# Antibody Fv variants against a ubiquitin-like domain

The starting design is a 226-residue antibody Fv that sits against loops and a short helix of its target, a eukaryotic ubiquitin-like domain-containing protein. Every structure and binding outcome here is computed, with nothing measured.

Target: EVEYLNIRTVTQHGSEIFFKLKITTPFQKLMHAYCSRQGVSLSAVRFIFDGTDINETQTPAQLDMEDGDVIHVEVRQ

Starting design: VH: QVQLVQSGAEVKKPGASVKVSCKAFGYGSTLKTIHWVRQAPGQGLEWVGWIAGRNGYANYAQKFQGRVTMTRDTSISTAYMELSRLRSDDTAVYYCARLNISILALGIWGQGTMVTVSS VL: DIQMTQSPSSVSASVGDRVTIACRASESISSYLNWYQQRPGKAPQLLIYAASKLHSGVPSRFSGSGSGTDFTLTINSLQPEDFATYYCQQNYGQSLTFGGGTKLEIK

Computed backbone of the complex, before any changes:
């Protein structure tokens, strides 16, 4: 009954990693999975949707995301 | 730009229901995530919930769970909030406001709808 | 839910004064805090987002600061149109919460 989305994470280098996430699941899960897989700390990267940083407690539903939407991942400077 | 226009004032008896509409007008008026916020006379702002315009998922404040239903009609860019089993302390102005995802803030507000609940 | 506490609940000031309003969150919200102004009989209007960023069209006499749990809104050189009620609002989680409001009255 709860919708799942395929969310693309795209790095500054153009690499893509896909995550399947319930629209009600906080981004914390995606962020931790990304960081674990890439061997980076959460504090070292930013997750950006529609031009703004997303916080870990928000959900795809809250941001009205659709299947295939892109989250950009950037290294913090 | 985008404007939110709400339905008119309502006077209801305790135990009744009310349904308030919030229609988006103007250039780029595709319905986006709409928050509902109420304000009792002389009181502060109280968040009621939000509904996502495209996917239709809604999230309600715990206080209103079970009494509020939020819906939308994308074909007419209109969001609705229905509050049931009304009590006198539900008397308030009910605002709709559009989330601006780029800044994560409520940038555009409707004019408010006064709902008065009295015996 | 994250509780937001505003202080003071009201303040009396004169045109030209500097006023500071505080907002405290019950747990860290990073910089996910917005400020709204509500003039009597009107809908709220966004003033500041992301703790310190002025919304389009907001006069530079308004400024916001803070992160974590403690935030302030400062109004320099009050103007007649600034006498209103001010609300902070957290946007850290899925549920929004507003502070109780600070009513700014003419002295």
């Amino acid at each position: 009954e709860v919708e799942y989305l395929n969310i693309r994470t795209v790095t500054q280098h153009g690499s893509e990693i896909f995550f399947k996430l319930k629209i009600t699941t906080p981004f914390q899960k995606l962020m931790h999975a990304y960081c674990s897989r890439q061997g980076v700390s959460l504090s070292a990267v930013r997750f950006i949707f529609d031009g703004t940083d997303i916080n870990e407690t928000q959900t795809p539903a809250q941001l009205d995301m659709e299947d295939g939407d892109v989250i950009h991942v950037e290294v913090r400077q | 730009q985008v404007q939110l226009v709400q339905s008119g004032a309502e006077v209801k008896k305790p135990g009744a229901s009310v349904k308030v509409s919030c229609k988006a007008f103007g250039y780029g008026s595709t319905l986006k995530t709409i928050h509902w916020v109420r304000q009792a006379p002389g009181q502060g702002l109280e968040w009621v919930g939000w509904i996502a315009g495209r996917n239709g998922y809604a999230n309600y404040a715990q206080k209103f769970q079970g009494r509020v239903t939020m819906t939308r009609d994308t074909s007419i860019s209109t969001a609705y909030m229905e509050l049931s089993r009304l009590r006198s302390d539900d008397t308030a102005v009910y605002y709709c406001a559009r989330l601006n995802i780029s800044i994560l803030a409520l940038g555009i507000w409707g004019q408010g709808t006064m709902v008065t609940v009295s015996s | 839910d994250i509780q937001m506490t505003q202080s003071p609940s009201s303040v009396s000031a004169s045109v030209g004064d500097r006023v500071t309003i505080a907002c405290r969150a019950s747990e860290s919200i990073s910089s996910y805090l917005n400020w709204y102004q509500q003039r009597p009989g009107k809908a709220p209007q966004l003033l500041i987002y992301a703790a310190s960023k002025l919304h389009s069209g907001v006069p530079s006499r308004f400024s916001g600061s803070g992160s974590g749990t403690d935030f302030t809104l400062t109004i320099n050189s009050l103007q007649p149109e600034d006498f209103a009620t001010y609300y902070c609002q957290q946007n850290y989680g899925q549920s929004l919460t507003f502070g109780g409001g600070t009513k700014l009255e003419i002295k």

Numbering runs sequentially along each chain and follows no antibody scheme. In heavy-chain CDR-H2, Trp50 and Tyr57 lie against target Ala61, while Arg54 reaches the target's acidic Asp64 and Glu66. CDR-H3 meets target Phe49, Asp50 and Thr52. Light-chain CDR-L3 makes backbone hydrogen bonds to target Asn55, Thr57 and Gln62.

## Heavy-chain A52N

Heavy-chain Ala52 rests against target Asp64. The bottom line on A52N is poorer predicted binding. The variant has no reliable pose, but a longer polar side chain may not fit this close to the target.

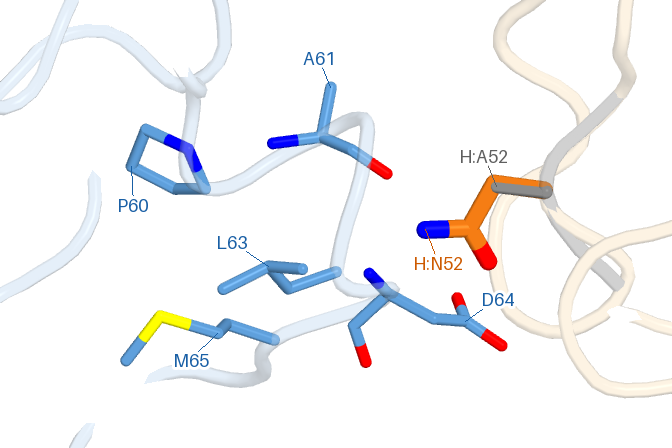
Heavy-chain A52N laid onto the earlier pose, with the old side chain gray, the new one orange and target residues, including Ala61 and Asp64, blue. These views use one predicted model apiece and draw its polar contacts as dashes; the description keeps to bonds found in a majority of the models.

## Heavy-chain G53Y + S102I

Heavy-chain Gly53 grazes target Asp64, and the backbone of heavy-chain Ser102 hydrogen-bonds to target Thr52. With G53Y + S102I, the binder is expected to bind less strongly. Its placement is uncertain. Both replacements add bulk, and either could be responsible.

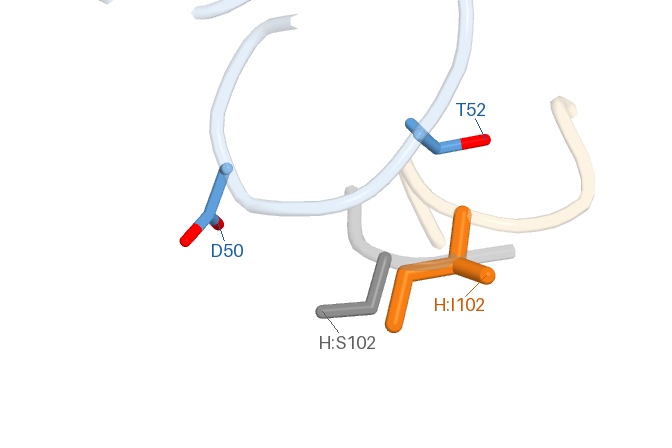
Heavy-chain S102I with target Asp50 and Thr52.

## Heavy-chain R54H

Heavy-chain Arg54 forms a salt bridge with target Glu66 and a backbone hydrogen bond to Asp64. The computed call on R54H is worse. No dependable pose emerges, though histidine, shorter and mostly neutral, probably cannot replace arginine's charge pairing.

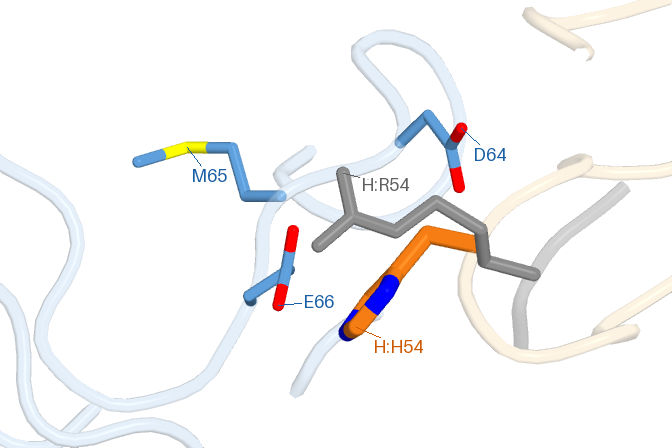
Heavy-chain R54H with target Asp64, Met65 and Glu66.

## Heavy-chain L104S

Heavy-chain Leu104 lightly brushes target Thr52, Asp53, Gln58 and Leu63. L104S seems to hurt predicted binding. The new contacts cannot be assigned, but leucine may fill space that serine leaves empty.

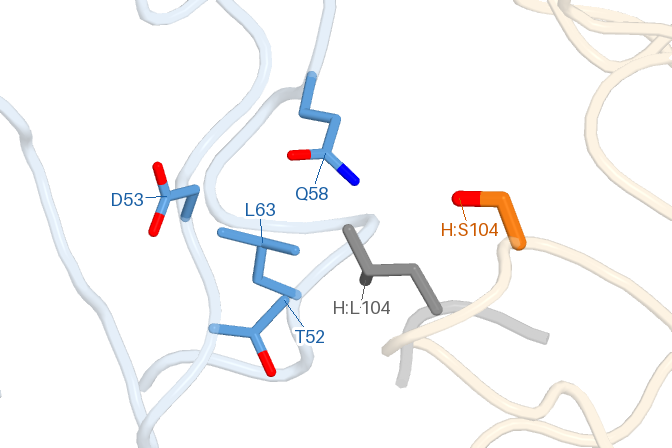
Heavy-chain L104S with target Thr52, Asp53, Gln58 and Leu63.

## Heavy-chain R54I + L104N

These heavy-chain replacements remove both the arginine paired with target Glu66 and the leucine near target Thr52. As for R54I + L104N, the modelled binder ends up binding worse, so the starting design remains the working design. The pose is unresolved, and lost charge, lost nonpolar bulk or both could explain the result.

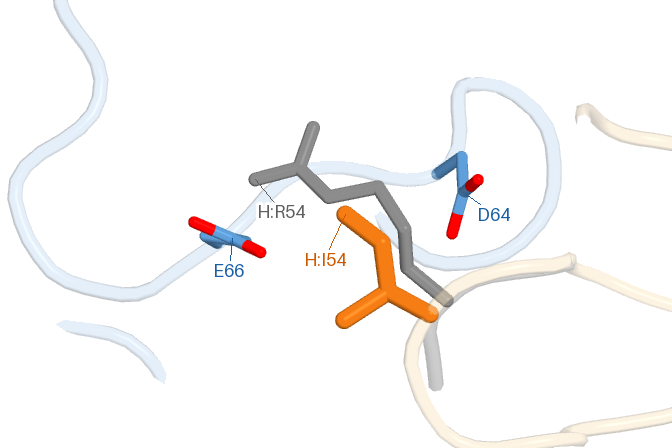
Heavy-chain R54I laid onto the earlier pose, with target Asp64 and Glu66.

## Heavy-chain N55Y

Heavy-chain Asn55 hydrogen-bonds through its backbone to target Asp64. In the N55Y variant, predicted recognition of the target improves, and this becomes the working design.

The tyrosine lies against target Glu3, Ile23, Ala61 and Met65 and hydrogen-bonds to the Met65 backbone. Its ring probably covers a partly nonpolar patch that asparagine leaves open. Elsewhere, heavy-chain Ala52 meets target Ala61, and light-chain Tyr32 and Gln94 gain hydrogen bonds to the target backbone, although light-chain Tyr92 loses its packing against target Thr57.

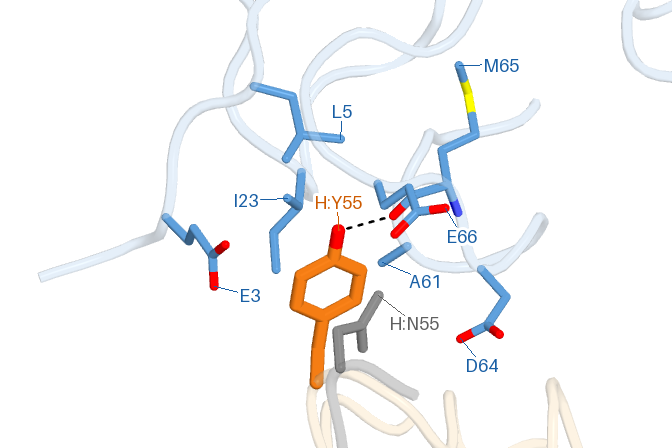
Heavy-chain N55Y with target Glu3, Ile23, Ala61 and Met65.

## Heavy-chain S102W

In the working design, heavy-chain Ser102 hydrogen-bonds to target Asp50. The bottom line on S102W is much poorer predicted binding. The Fv cannot be placed reliably, perhaps because the large indole crowds a site suited to a small hydroxyl.

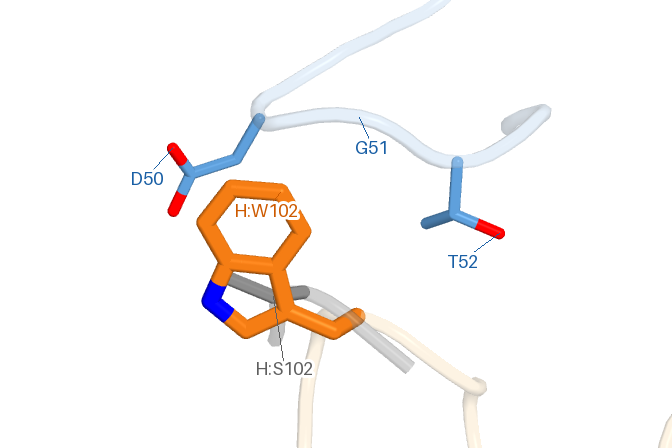
Heavy-chain S102W with target Asp50, Gly51 and Thr52.

## Heavy-chain S102N

S102N puts an amide in place of the heavy-chain hydroxyl beside target Asp50. So edited, the binder is expected to bind less strongly. The asparagine only skims target Asp50 and Thr52, and light-chain Gln94 loses its bond to the target Thr57 backbone. Polarity alone appears insufficient, and serine's short reach probably matters too.

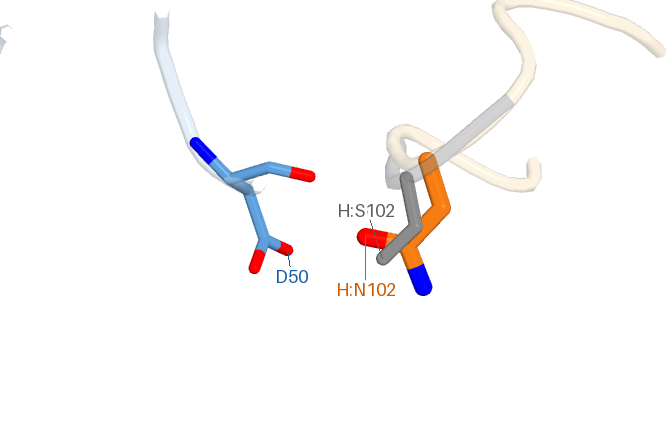
Heavy-chain S102N with target Asp50.

## Heavy-chain L104Y + light-chain Y92N

Heavy-chain Leu104 now rests on target Thr52. Light-chain Tyr92 lies against target Asn55 and makes backbone hydrogen bonds to it and to Thr57. The computed call on L104Y + Y92N is far worse. There is no trustworthy pose, and possible crowding by the new tyrosine cannot be separated from loss of the old one.

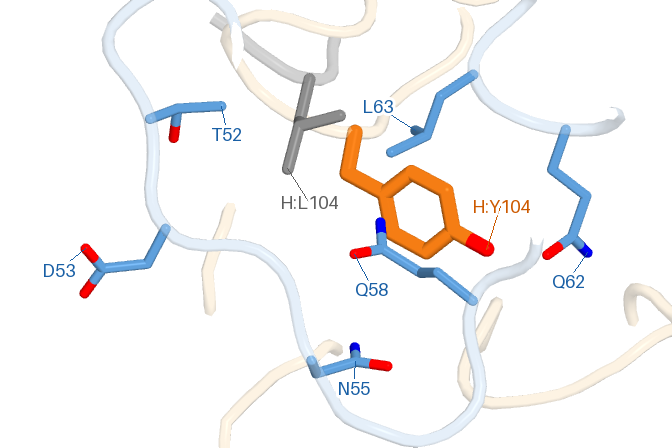
Heavy-chain L104Y with target Thr52, Asp53, Gln58 and Leu63.

## Heavy-chain Y55E

Heavy-chain Tyr55 covers target Glu3, Ile23, Ala61 and Met65. Y55E seems to hurt predicted binding severely. No clear pose results, but glutamate removes the ring and would likely be repelled by target Glu3, Asp64 and Glu66.

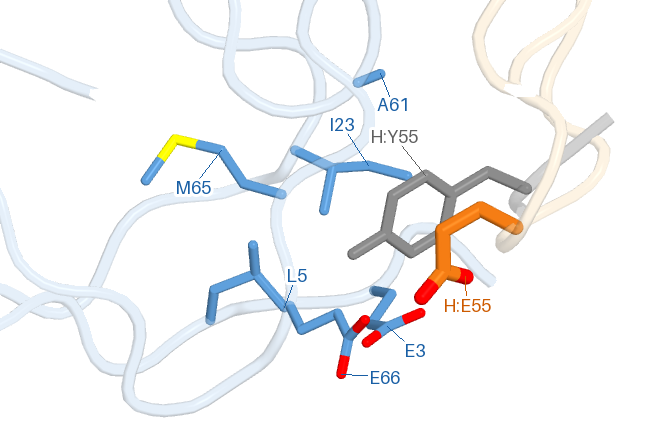
Heavy-chain Y55E with target Glu3, Ile23, Met65 and Glu66.

## Heavy-chain A52Y + R54T

Heavy-chain Ala52 touches target Ala61, while heavy-chain Arg54 now forms salt bridges with both target Asp64 and Glu66. With A52Y + R54T, the modelled binder ends up binding far worse. Its contacts are uncertain. Crowding at the alanine site and loss of the positive charge are both plausible causes.

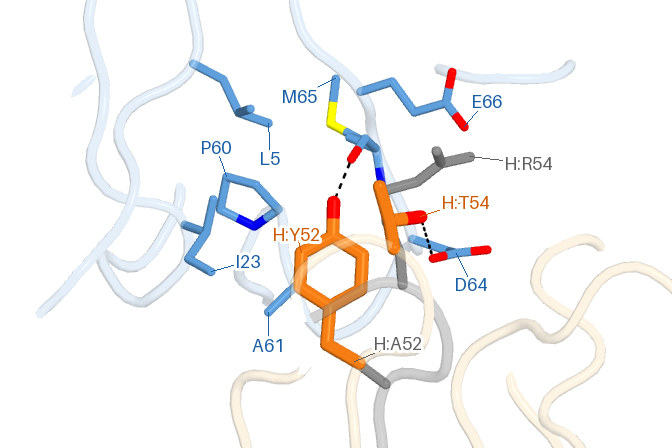
Heavy-chain A52Y + R54T with target Ala61, Asp64 and Glu66.

## Light-chain Y32F

Light-chain Tyr32 lies against target Asp53 and Asn55 and hydrogen-bonds to the Asp53 backbone. In the Y32F variant, predicted recognition is improved over the working design, and the replacement is kept.

Phenylalanine gives up the hydrogen bond but contacts target Ile54 as well as Asp53 and Asn55. Without the hydroxyl, the ring may settle more closely on this loop and avoid the cost of stripping water from a polar group.

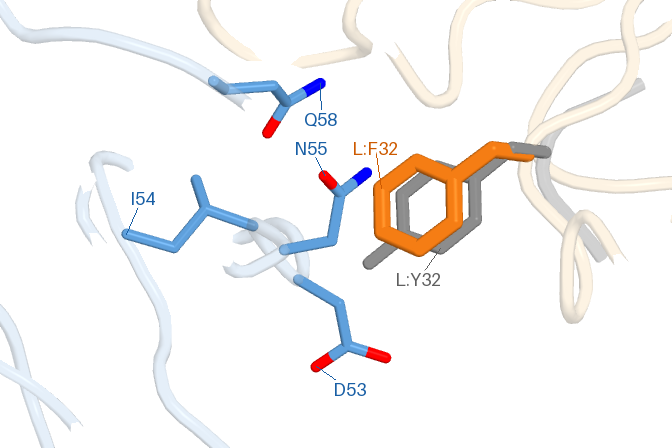
Light-chain Y32F with target Asp53, Ile54 and Asn55.

## Heavy-chain I103L

Heavy-chain Ile103 makes only glancing contact with target Thr52. The bottom line on I103L is that predicted binding is essentially unaffected, and the working design keeps isoleucine. Leucine has no consistent target contact, although heavy-chain Ser102 gains a bond to the target Asp50 backbone. The position seems peripheral enough to tolerate a similar side chain.

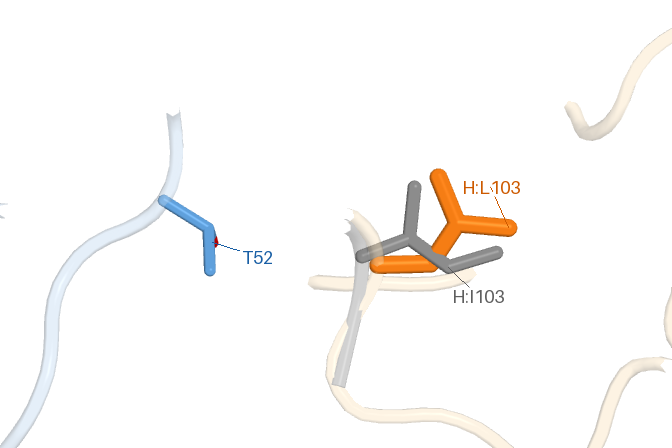
Heavy-chain I103L with target Thr52.

## Heavy-chain T33V + Y55H

Heavy-chain Thr33 hydrogen-bonds to the backbone of target Gln62. Heavy-chain Tyr55 bonds to that of target Met65 and touches Ile23 and Ala61. With T33V + Y55H, the binder is expected to bind more strongly, and both replacements enter the working design.

Valine sits against target Asp64. Histidine keeps the Ile23 contact and the Met65 bond and adds a hydrogen bond to target Glu3. The heavy-chain Gly53 backbone now bonds to target Asp64, and light-chain Tyr92 regains its packing against target Thr57, while heavy-chain Ala52 and Ile101 lose packing against target Ala61 and Leu63, respectively. The new hydrogen bonds may outweigh the losses, but neither replacement can be credited alone.

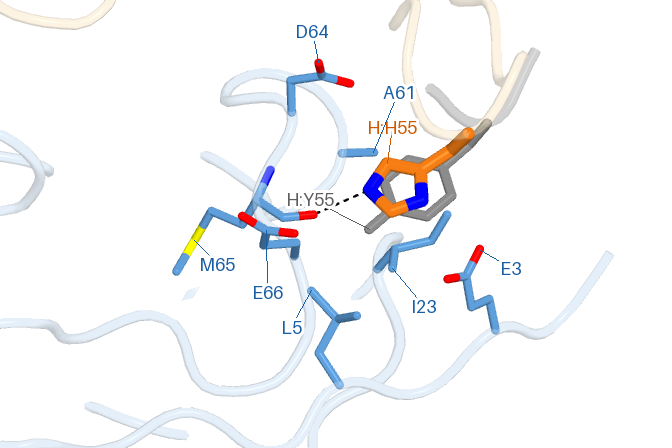
Heavy-chain Y55H with target Glu3, Ile23 and Met65.

## Heavy-chain K32R + H55I

Heavy-chain Lys32 scarcely reaches target Asp64, whereas heavy-chain His55 engages target Glu3, Ile23 and Met65. The computed call on K32R + H55I is worse.

Arginine gains a salt bridge with target Asp64, and isoleucine touches target Ile23 and Ala61. However, both histidine hydrogen bonds disappear, as do bonds from heavy-chain Gly53 and Arg54 to target Asp64. The added charge pair apparently cannot make up for that network, though the two replacements are not tested separately.

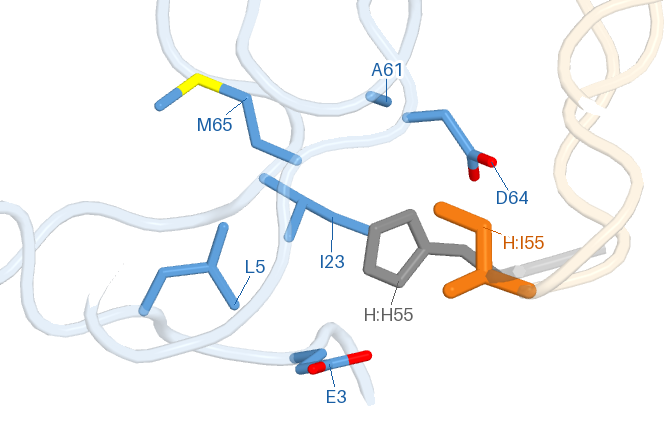
Heavy-chain H55I with target Glu3, Ile23, Ala61 and Met65.

## Light-chain F32Y

Light-chain Phe32 spans target Asp53, Ile54 and Asn55. F32Y, which restores the hydroxyl, seems to hurt predicted binding. Tyrosine retains only the Asn55 contact. Light-chain Asn91 also loses its backbone bond to target Gln58, and light-chain Tyr92 its packing against target Thr57. This supports the idea that the plain ring fits the loop better.

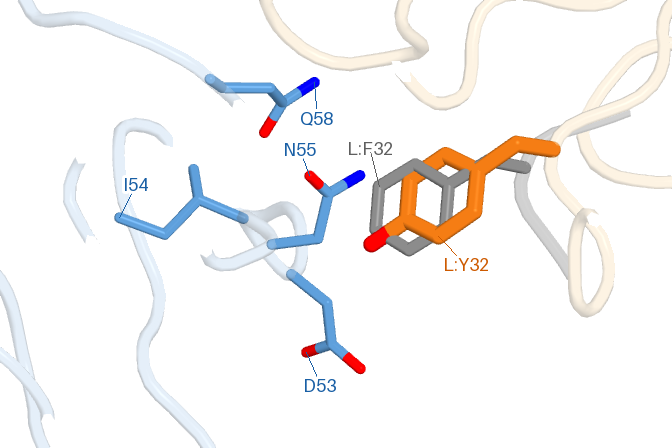
Light-chain F32Y with target Asp53, Ile54, Asn55 and Gln58.

## Heavy-chain V33I

Heavy-chain Val33 rests against target Asp64. As for V33I, which adds a single carbon, the modelled binder ends up binding far worse. Isoleucine touches target Gln62 and Leu63 as well as Asp64, but heavy-chain Gly53 and Arg54 each lose a hydrogen bond to Asp64. The extra bulk may push CDR-H2 and this target loop out of alignment.

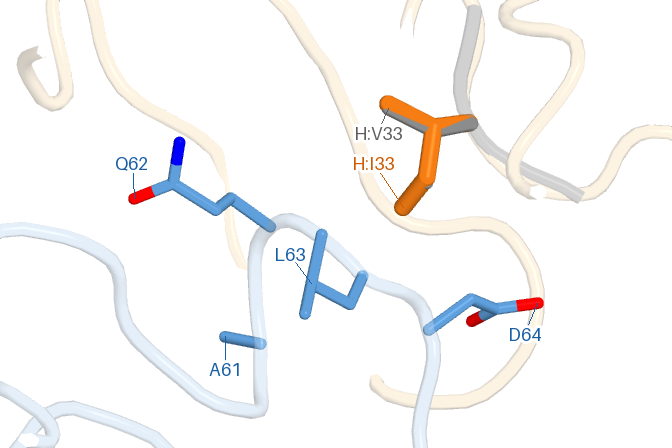
Heavy-chain V33I with target Gln62, Leu63 and Asp64.

## The resulting design

The best design carries heavy-chain T33V + N55H and light-chain Y32F. It is predicted to bind far better than the start, and its interface is modelled with confidence.

Final design: VH: QVQLVQSGAEVKKPGASVKVSCKAFGYGSTLKVIHWVRQAPGQGLEWVGWIAGRHGYANYAQKFQGRVTMTRDTSISTAYMELSRLRSDDTAVYYCARLNISILALGIWGQGTMVTVSS VL: DIQMTQSPSSVSASVGDRVTIACRASESISSFLNWYQQRPGKAPQLLIYAASKLHSGVPSRFSGSGSGTDFTLTINSLQPEDFATYYCQQNYGQSLTFGGGTKLEIK

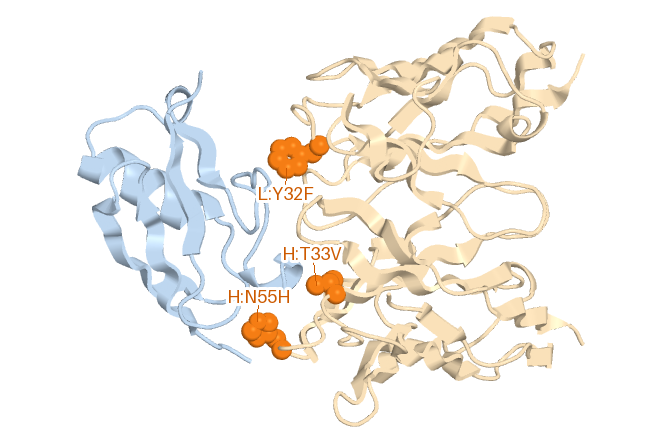
The whole final complex, with the target pale blue, the binder pale orange and side chains that differ from the start as orange spheres.

## What this target wants from a binder

Around target Asp64, Met65 and Glu66, the predictions favor a closely seated CDR-H2 with its hydrogen bonds intact. On the heavy chain, that means arginine at 54 for charge pairing and, at 55, a ring that can touch target Ile23 while bonding to the Met65 backbone. Tyrosine serves, and histidine does better when paired with valine at 33. Alanine at 52 is preferred to the larger residues tried. Heavy-chain Trp50, Tyr57 and Ile101 supply further packing but are not varied.

Along target Asp50 to Gln58, the predictions favor a small hydroxyl at heavy-chain 102, leucine at heavy-chain 104 and phenylalanine at light-chain 32, with CDR-L3 providing backbone hydrogen bonds.

They argue against negative charge at heavy-chain 55, losing the heavy-chain 54 arginine, and extra bulk at heavy-chain 33, 52 or 102. Added contacts do not appear to pay when they cost the hydrogen bonds to target Asp64.